# Substitutions in a minibinder against a 2'-5' RNA ligase family protein

The target is a 2'-5' RNA ligase family protein from Microbacteriaceae.

Target sequence: MPRLVLVLPLTPLETGDRFAVEEWPLHITVLAPFDTDAAPDEIARVTAAALDGHAALTVIAGPDELFGRRHDIAVTVIDDNVALTSLHDRLVEALRPLATDPHEWAFAGPEFRAHVTVKRQARVQAGDEINLTQIALVDMAPRTSRSGRTVLATLNLLRLPGRLR

Starting binder sequence: MKDFEKIEKAWLEVKKIVLKAIKEVKDKKLKKKLKRINRRIDDSIYEHEVDAIQPFEVLLKFLKSQIEYLKEILKDYYEKNS

Here is the predicted structure of the unmutated complex.
Amino acid sequence: MPRLVLVLPLTPLETGDRFAVEEWPLHITVLAPFDTDAAPDEIARVTAAALDGHAALTVIAGPDELFGRRHDIAVTVIDDNVALTSLHDRLVEALRPLATDPHEWAFAGPEFRAHVTVKRQARVQAGDEINLTQIALVDMAPRTSRSGRTVLATLNLLRLPGRLR
Amino acid sequence: MKDFEKIEKAWLEVKKIVLKAIKEVKDKKLKKKLKRINRRIDDSIYEHEVDAIQPFEVLLKFLKSQIEYLKEILKDYYEKNS
């Protein structure tokens, strides 16, 4: 039974890409990991429908904080952004019925705090403008295997000029 | 620190409840559901140890919600099957 996550990578990914956990490129998790019995193709189709041609997003990196169960994982929090929060809420609504447990914390809604993890070799800085052009569906390998992350699907956001503002 | 102790307490409580239930419940469908809940708790703890999925407060709320969920589904089982 796969455990899947939806992310907004800072640089577009390709289906089939694989990364060690520590080497996963910079991204913003937009829907945290959840268990599903649905096929990845179905998850991707429902995600695409919920996007409904969603425009690319621009967000601003904010201050650093410590996350993780021991407050020891450095992240850069993203400044409040209505479009990003709205996208998260859409994805929660669309994907909750496909999760094996709809009460999983991935679907917390108001508790969503967008961030980019600080990696050993890469990070964003406060004030950076971040352009988000893609959602990636990623398989999280079983806890016991540590085989890393696999990109199962990518969905492009529309790069239209901001004529709708 | 206080916040770490809250996580540890909630984690021990949820594991105690789910592991005991897995041993005791006879219904195959419910036992499978309990095993899935147990695995998901372990995955969530691991994910918050090796990656910055969400803030500490969200993990604590999750553990507490799983405790309540387990109590509800076990209450329904015992009322229905006792």

All structures and effects on binding are computed predictions, not measurements.

## 1. Glu49Tyr and Ala52Leu

Binder Glu49, in helix 2, forms salt bridges with target Arg69 and Arg70. Ala52, in the following loop, lies against target Phe67 and Ile73 and hydrogen-bonds through its backbone to His115. The binder bearing Glu49Tyr and Ala52Leu is predicted to underperform its parent, the starting design. The variant cannot be placed reliably on the target, so its contacts offer no explanation, although either larger side chain might cause crowding.

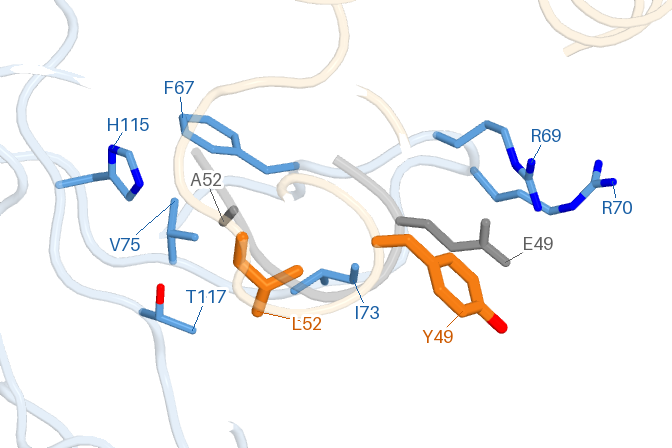
Ala52Leu and Glu49Tyr (old side chains gray, new ones orange) with target Phe67, Arg69, Arg70, Ile73 and His115 (blue). Each close-up shows one of several predicted models, with close polar atoms joined by dashes; some don't hold up in repeat predictions, and the text doesn't count them.

## 2. Glu49Thr

Binder Glu49, the partner of target Arg69 and Arg70, is now substituted alone. The variant's predicted binding is stronger than the parent's, and Glu49Thr is carried forward. Thr49 hydrogen-bonds to target Arg69, and binder Asp3 gains contact with target His71. A compact polar side chain may fit here well enough to outweigh the lost salt bridges.

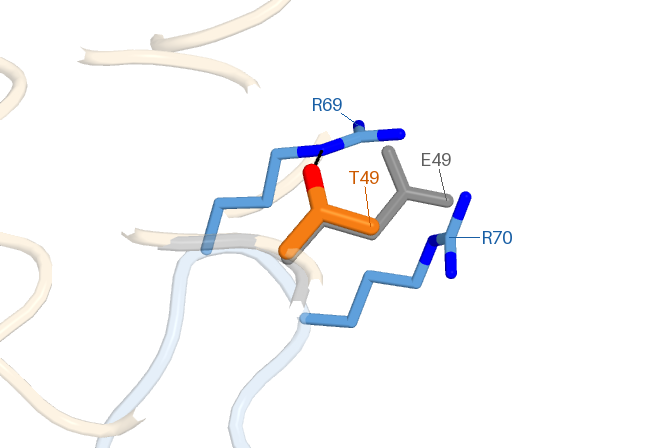
Glu49Thr with target Arg69 and Arg70.

## 3. Phe62Ser

Binder Phe62, in helix 3, rests against target Trp105. Phe62Ser leaves the modelled hold on the target looser than the parent's. Ser62 still touches Trp105, but a small hydroxyl side chain probably covers the indole less well than a ring does. Binder Asp3 also loses its contact with target His71.

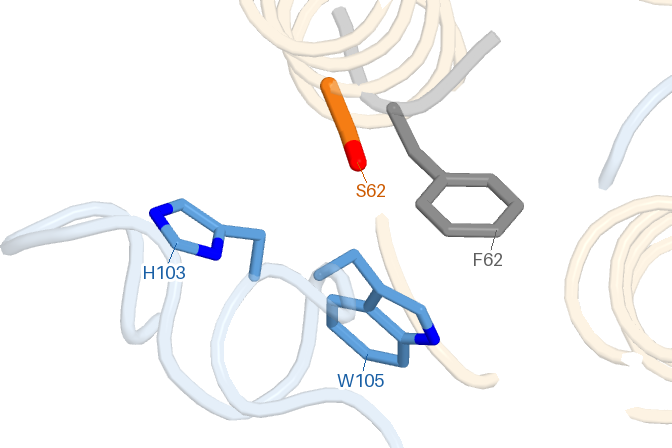
Phe62Ser with target His103 and Trp105.

## 4. Asp43Tyr and Phe62Asp

Binder Asp43, in helix 2, touches target Arg3 and forms a salt bridge with Arg143, while lying near the like-charged Asp35. Phe62 contacts target Trp105. The predicted result for Asp43Tyr with Phe62Asp is a large loss relative to the parent. Tyr43 keeps only the Arg3 contact, and Asp62 merely grazes target His103. The missing salt bridge and ring contact may both contribute.

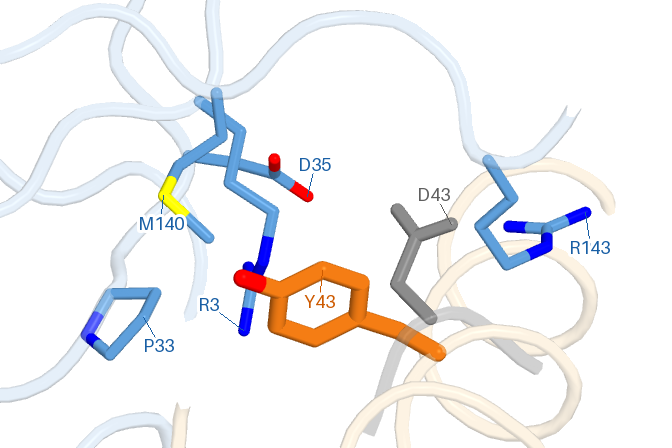
Asp43Tyr with target Arg3, Asp35 and Arg143.

## 5. Tyr46Trp and Asp51Tyr

Binder Tyr46, in helix 2, lies against target Arg143, and Asp51, in the loop, pairs with target Arg149. The binder bearing Tyr46Trp and Asp51Tyr is predicted to perform worse than the parent. Trp46 stays on Arg143, whereas Tyr51 gives up the salt bridge and touches target Val21 and Met140. These nonpolar contacts may be a poor exchange for a charge pair, though the bulkier Trp46 could also be responsible.

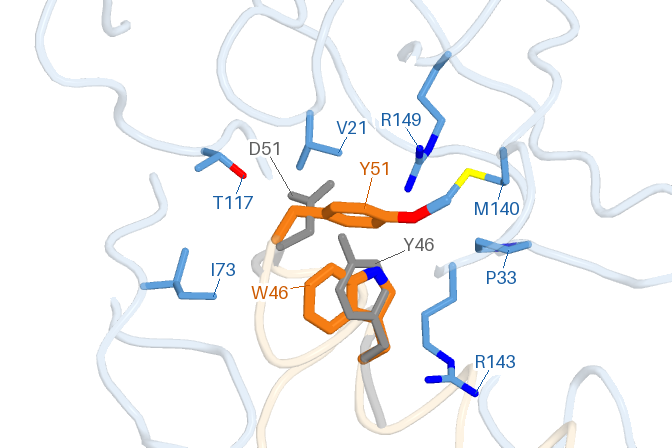
Asp51Tyr and Tyr46Trp with target Val21, Met140, Arg143 and Arg149.

## 6. His48Phe and Asp51Glu

Binder His48, in helix 2, touches target Trp105 and shares a backbone hydrogen bond with target Arg69. Asp51 forms the salt bridge to target Arg149. With His48Phe and Asp51Glu, computed binding is weaker than the parent's. Glu51 preserves the salt bridge, while Phe48 contacts target Phe107 and lacks both former interactions. The lost backbone bond is a plausible cause, but a cost from the longer acid cannot be excluded.

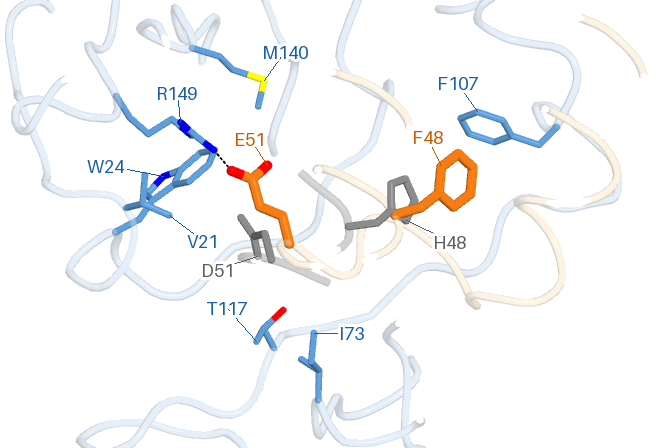
His48Phe and Asp51Glu with target Phe107 and Arg149.

## 7. Gln54Gly and Phe62His

Binder Gln54, in the loop, and Phe62, in helix 3, both contact target Trp105. Gln54Gly and Phe62His together tighten the predicted hold relative to the parent, and both are carried forward. Gly54 makes a backbone-to-backbone hydrogen bond with target Gly68, and His62 touches target Glu104 as well as Trp105. Glycine may let the loop approach more closely, while histidine keeps a ring and adds polarity beside an acid. Their separate contributions are unknown.

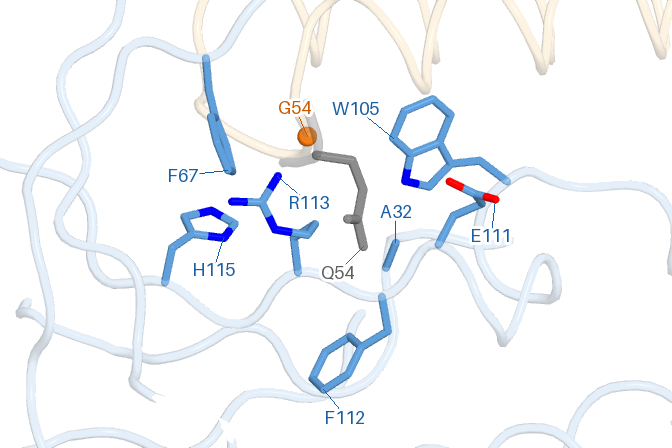
Gln54Gly with target Phe67, Trp105 and Arg113.

## 8. Arg40Phe and Ile53Leu

Binder Arg40, in helix 2, forms a salt bridge with target Asp101 and touches Glu104. Ile53, in the loop, sits against target Pro33 and Trp105. For Arg40Phe with Ile53Leu, the predicted result is a large loss relative to the parent. The binder shifts on the target, with Phe40 only brushing target Arg3 and Leu53 contacting Thr29, Pro33 and Phe107. Removing a positive charge from an acidic patch probably hurts, and the reshaped loop residue may add to the cost.

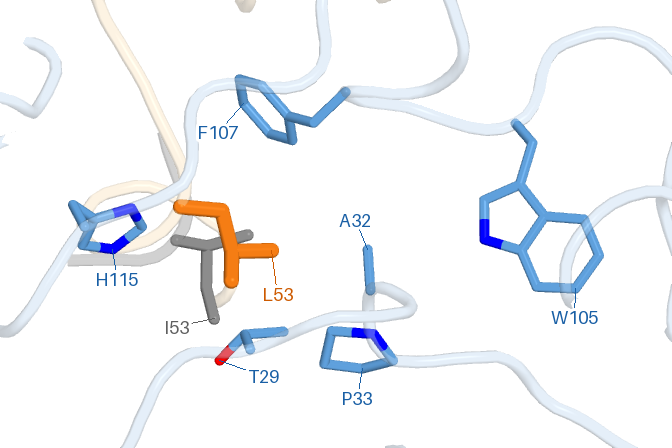
Ile53Leu with target Thr29, Pro33, Trp105 and Phe107.

## 9. Glu47Gln

Binder Glu47, in helix 2, forms a salt bridge with target Arg3 and lies against Pro33 and Met140. The binder bearing Glu47Gln is predicted to fall far short of the parent. Gln47 retains only the Met140 contact. Because the amide is almost the same size as the acid, the negative charge facing Arg3 is probably what matters.

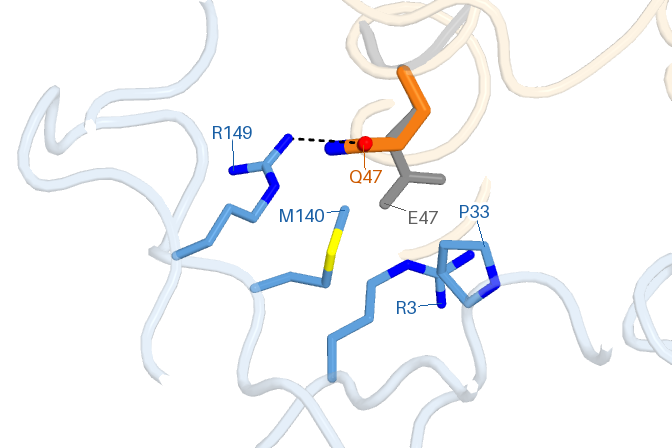
Glu47Gln with target Arg3, Pro33 and Met140.

## 10. Glu47Tyr and Phe56Tyr

Binder Glu47 again starts in contact with target Arg3, Pro33 and Met140, while Phe56, in helix 3, lies against target Arg69 and His71. The variant carrying Glu47Tyr and Phe56Tyr is computed to bind far more weakly than the parent. Tyr47 touches only Met140, and Tyr56 only His71. Losing the Arg3 salt bridge could suffice, as with Gln47, so little can be concluded about Tyr56.

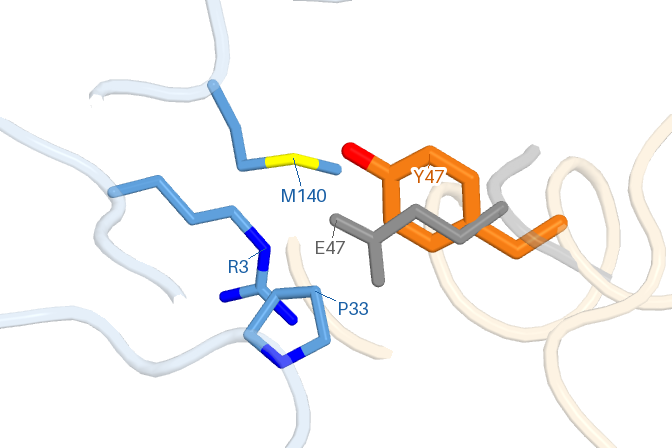
Glu47Tyr with target Arg3, Pro33 and Met140.

## 11. Arg39Gln and Ser44Thr

Both binder positions lie in helix 2, where Arg39 makes only marginal contact with target Met1 and Arg143, and Ser44 with target Arg3. Arg39Gln and Ser44Thr leave the modelled hold tighter than the parent's, and both are carried forward. Gln39 just reaches Arg143 and Thr44 just reaches Arg3, so the contacts do not explain the gain. Less positive charge near the target's arginines is one possibility.

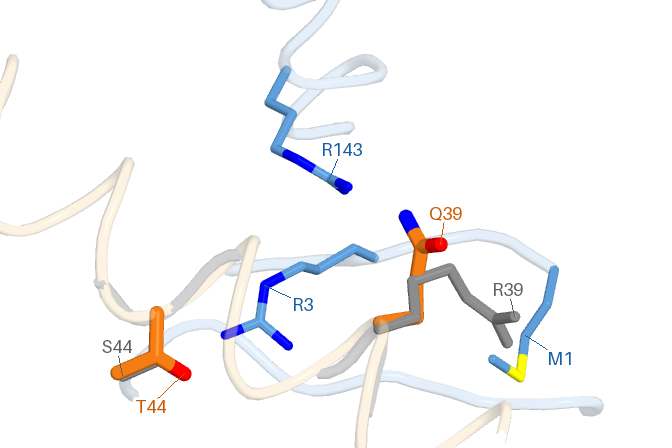
Arg39Gln and Ser44Thr with target Met1, Arg3 and Arg143.

## 12. Ile53Leu

Binder Ile53, which in this parent rests on target Pro33, is now substituted alone. The predicted result for Ile53Leu is a loss relative to the parent. Leu53 also contacts Pro33, so no change of partner accounts for it. The β-branched shape of isoleucine may fit the site or support the loop better, which would be consistent with variant 8.

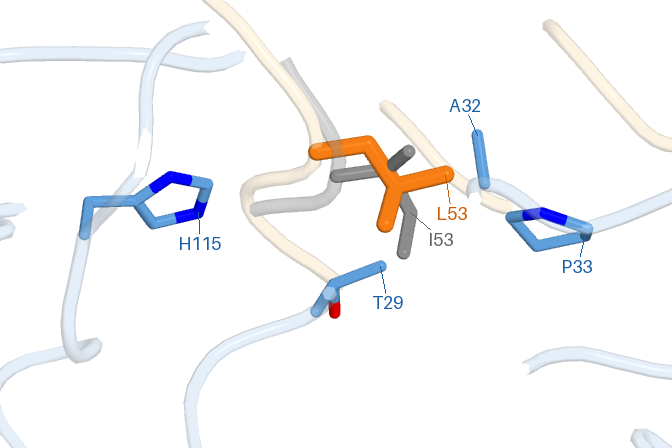
Ile53Leu with target Thr29, Ala32, Pro33 and His115.

## 13. Tyr46Phe

Binder Tyr46 lies against target Arg143. The binder bearing Tyr46Phe is predicted to perform about like the parent, and the substitution is not adopted. Phe46 instead contacts target Thr144, Ser145 and Arg146, and binder Val50 also reaches Arg146. Binder Asp42 and Asp51 lose their salt bridges to target Arg143 and Arg149, respectively, so gains and losses may roughly cancel.

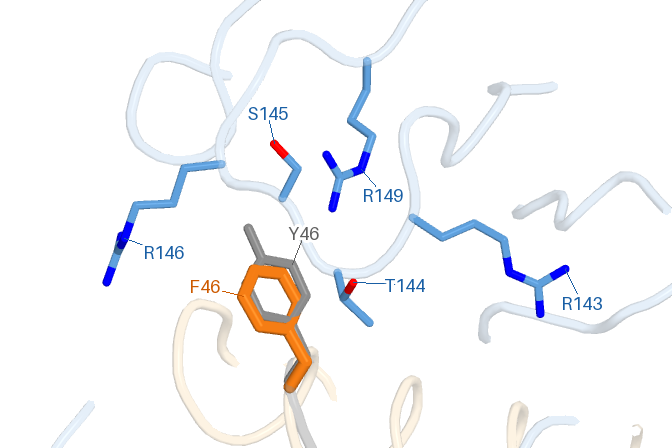
Tyr46Phe with target Arg143, Thr144, Ser145, Arg146 and Arg149.

## 14. Asp43Arg and Tyr69Leu

Binder Asp43 pairs with target Arg143 and lies beside Arg3 and Asp35. Binder Tyr69, in helix 3, hydrogen-bonds to target Asp101 and rests against it and Glu104. With Asp43Arg and Tyr69Leu, predicted binding is far weaker than the parent's. Arg43 gains a salt bridge to target Asp35 and a hydrogen bond to the Met1 backbone, but loses Arg143 and brings positive charge close to Arg3. Leu69 touches only target His103. Charge repulsion and the missing tyrosine contacts may both contribute.

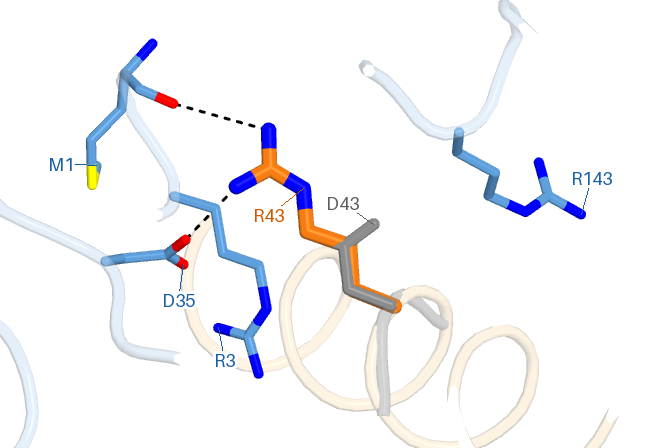
Asp43Arg with target Met1, Arg3, Asp35 and Arg143.

## 15. Tyr69Asn

Binder Tyr69, which contacts target Asp101 and Glu104, is now substituted alone. Tyr69Asn loosens the computed hold relative to the parent. Like Leu69, Asn69 touches only target His103. Although polar, asparagine is probably too short to replace the ring and the hydrogen bond to Asp101.

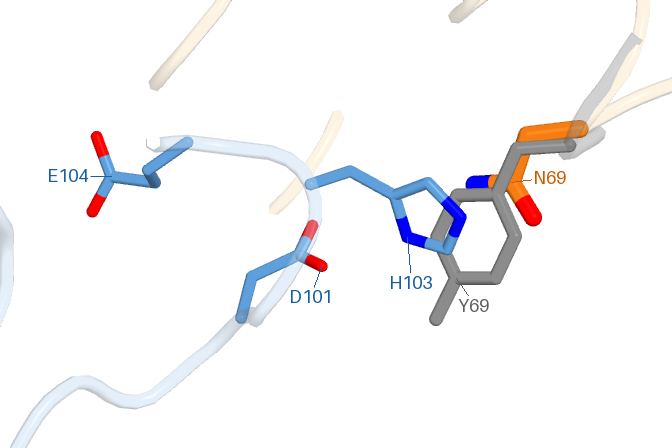
Tyr69Asn with target Asp101, His103 and Glu104.

## 16. Gln39Lys and Lys61Val

Binder Gln39 only grazes target Arg143, while Lys61, in helix 3, forms a salt bridge with target Glu111. For Gln39Lys with Lys61Val, the predicted result is a large loss relative to the parent. Lys39 pairs with target Asp35, but Val61 has no stable partner. The hydrogen bonds from binder Gly54 to target Gly68 and from binder Tyr69 to target Asp101 also disappear. Both the lost Glu111 pairing and the restored positive charge at position 39 are plausible causes.

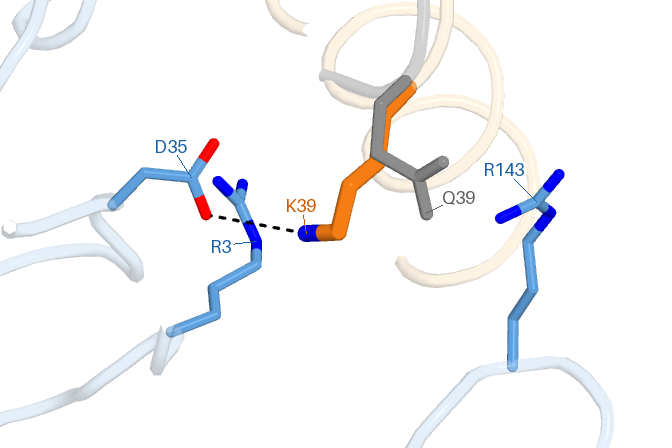
Gln39Lys with target Arg3, Asp35 and Arg143.

## Final design and target preferences

The best design is variant 11, which carries Arg39Gln, Ser44Thr, Glu49Thr, Gln54Gly and Phe62His. It is predicted to bind far better than the starting design, with a confidently modelled interface.

Final binder sequence: MKDFEKIEKAWLEVKKIVLKAIKEVKDKKLKKKLKRINQRIDDTIYEHTVDAIGPFEVLLKHLKSQIEYLKEILKDYYEKNS

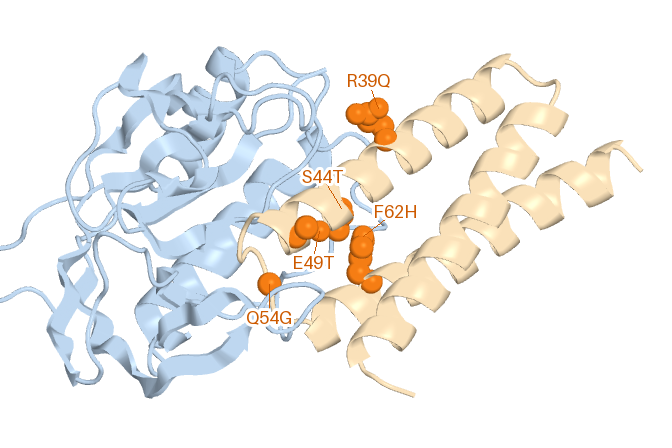
The final complex, with the target pale blue, the binder pale orange and the side chains that differ from the start as orange spheres.

In binder helix 2, the predictions most clearly favor an acid at position 47, facing target Arg3. Paired substitutions also support, less directly, Asp43 against target Arg143 and Arg40 against target Asp101. Position 49 favors a small polar threonine over glutamate beside target Arg69, while position 46 accepts tyrosine or phenylalanine. Gln39 and Thr44 are favored as a pair.

In the binder's loop, the predictions favor isoleucine over leucine at position 53, against target Pro33. Ala52 and Gly54 are small and, like the preceding His48, make backbone hydrogen bonds to the target, although none is tested alone. In helix 3, the favored side chains are a ring at position 62 near target Glu104 and Trp105, a tyrosine at 69 that reaches target Asp101, and possibly a lysine at 61 for target Glu111.

The predictions argue against neutralizing binder Glu47, shortening the side chain at 62 or 69, and, more tentatively, placing positive charge at 39 or 43 or bulk at 49 and 52. Extra contacts alone are a poor guide, since several variants gain them and are still predicted to bind more weakly.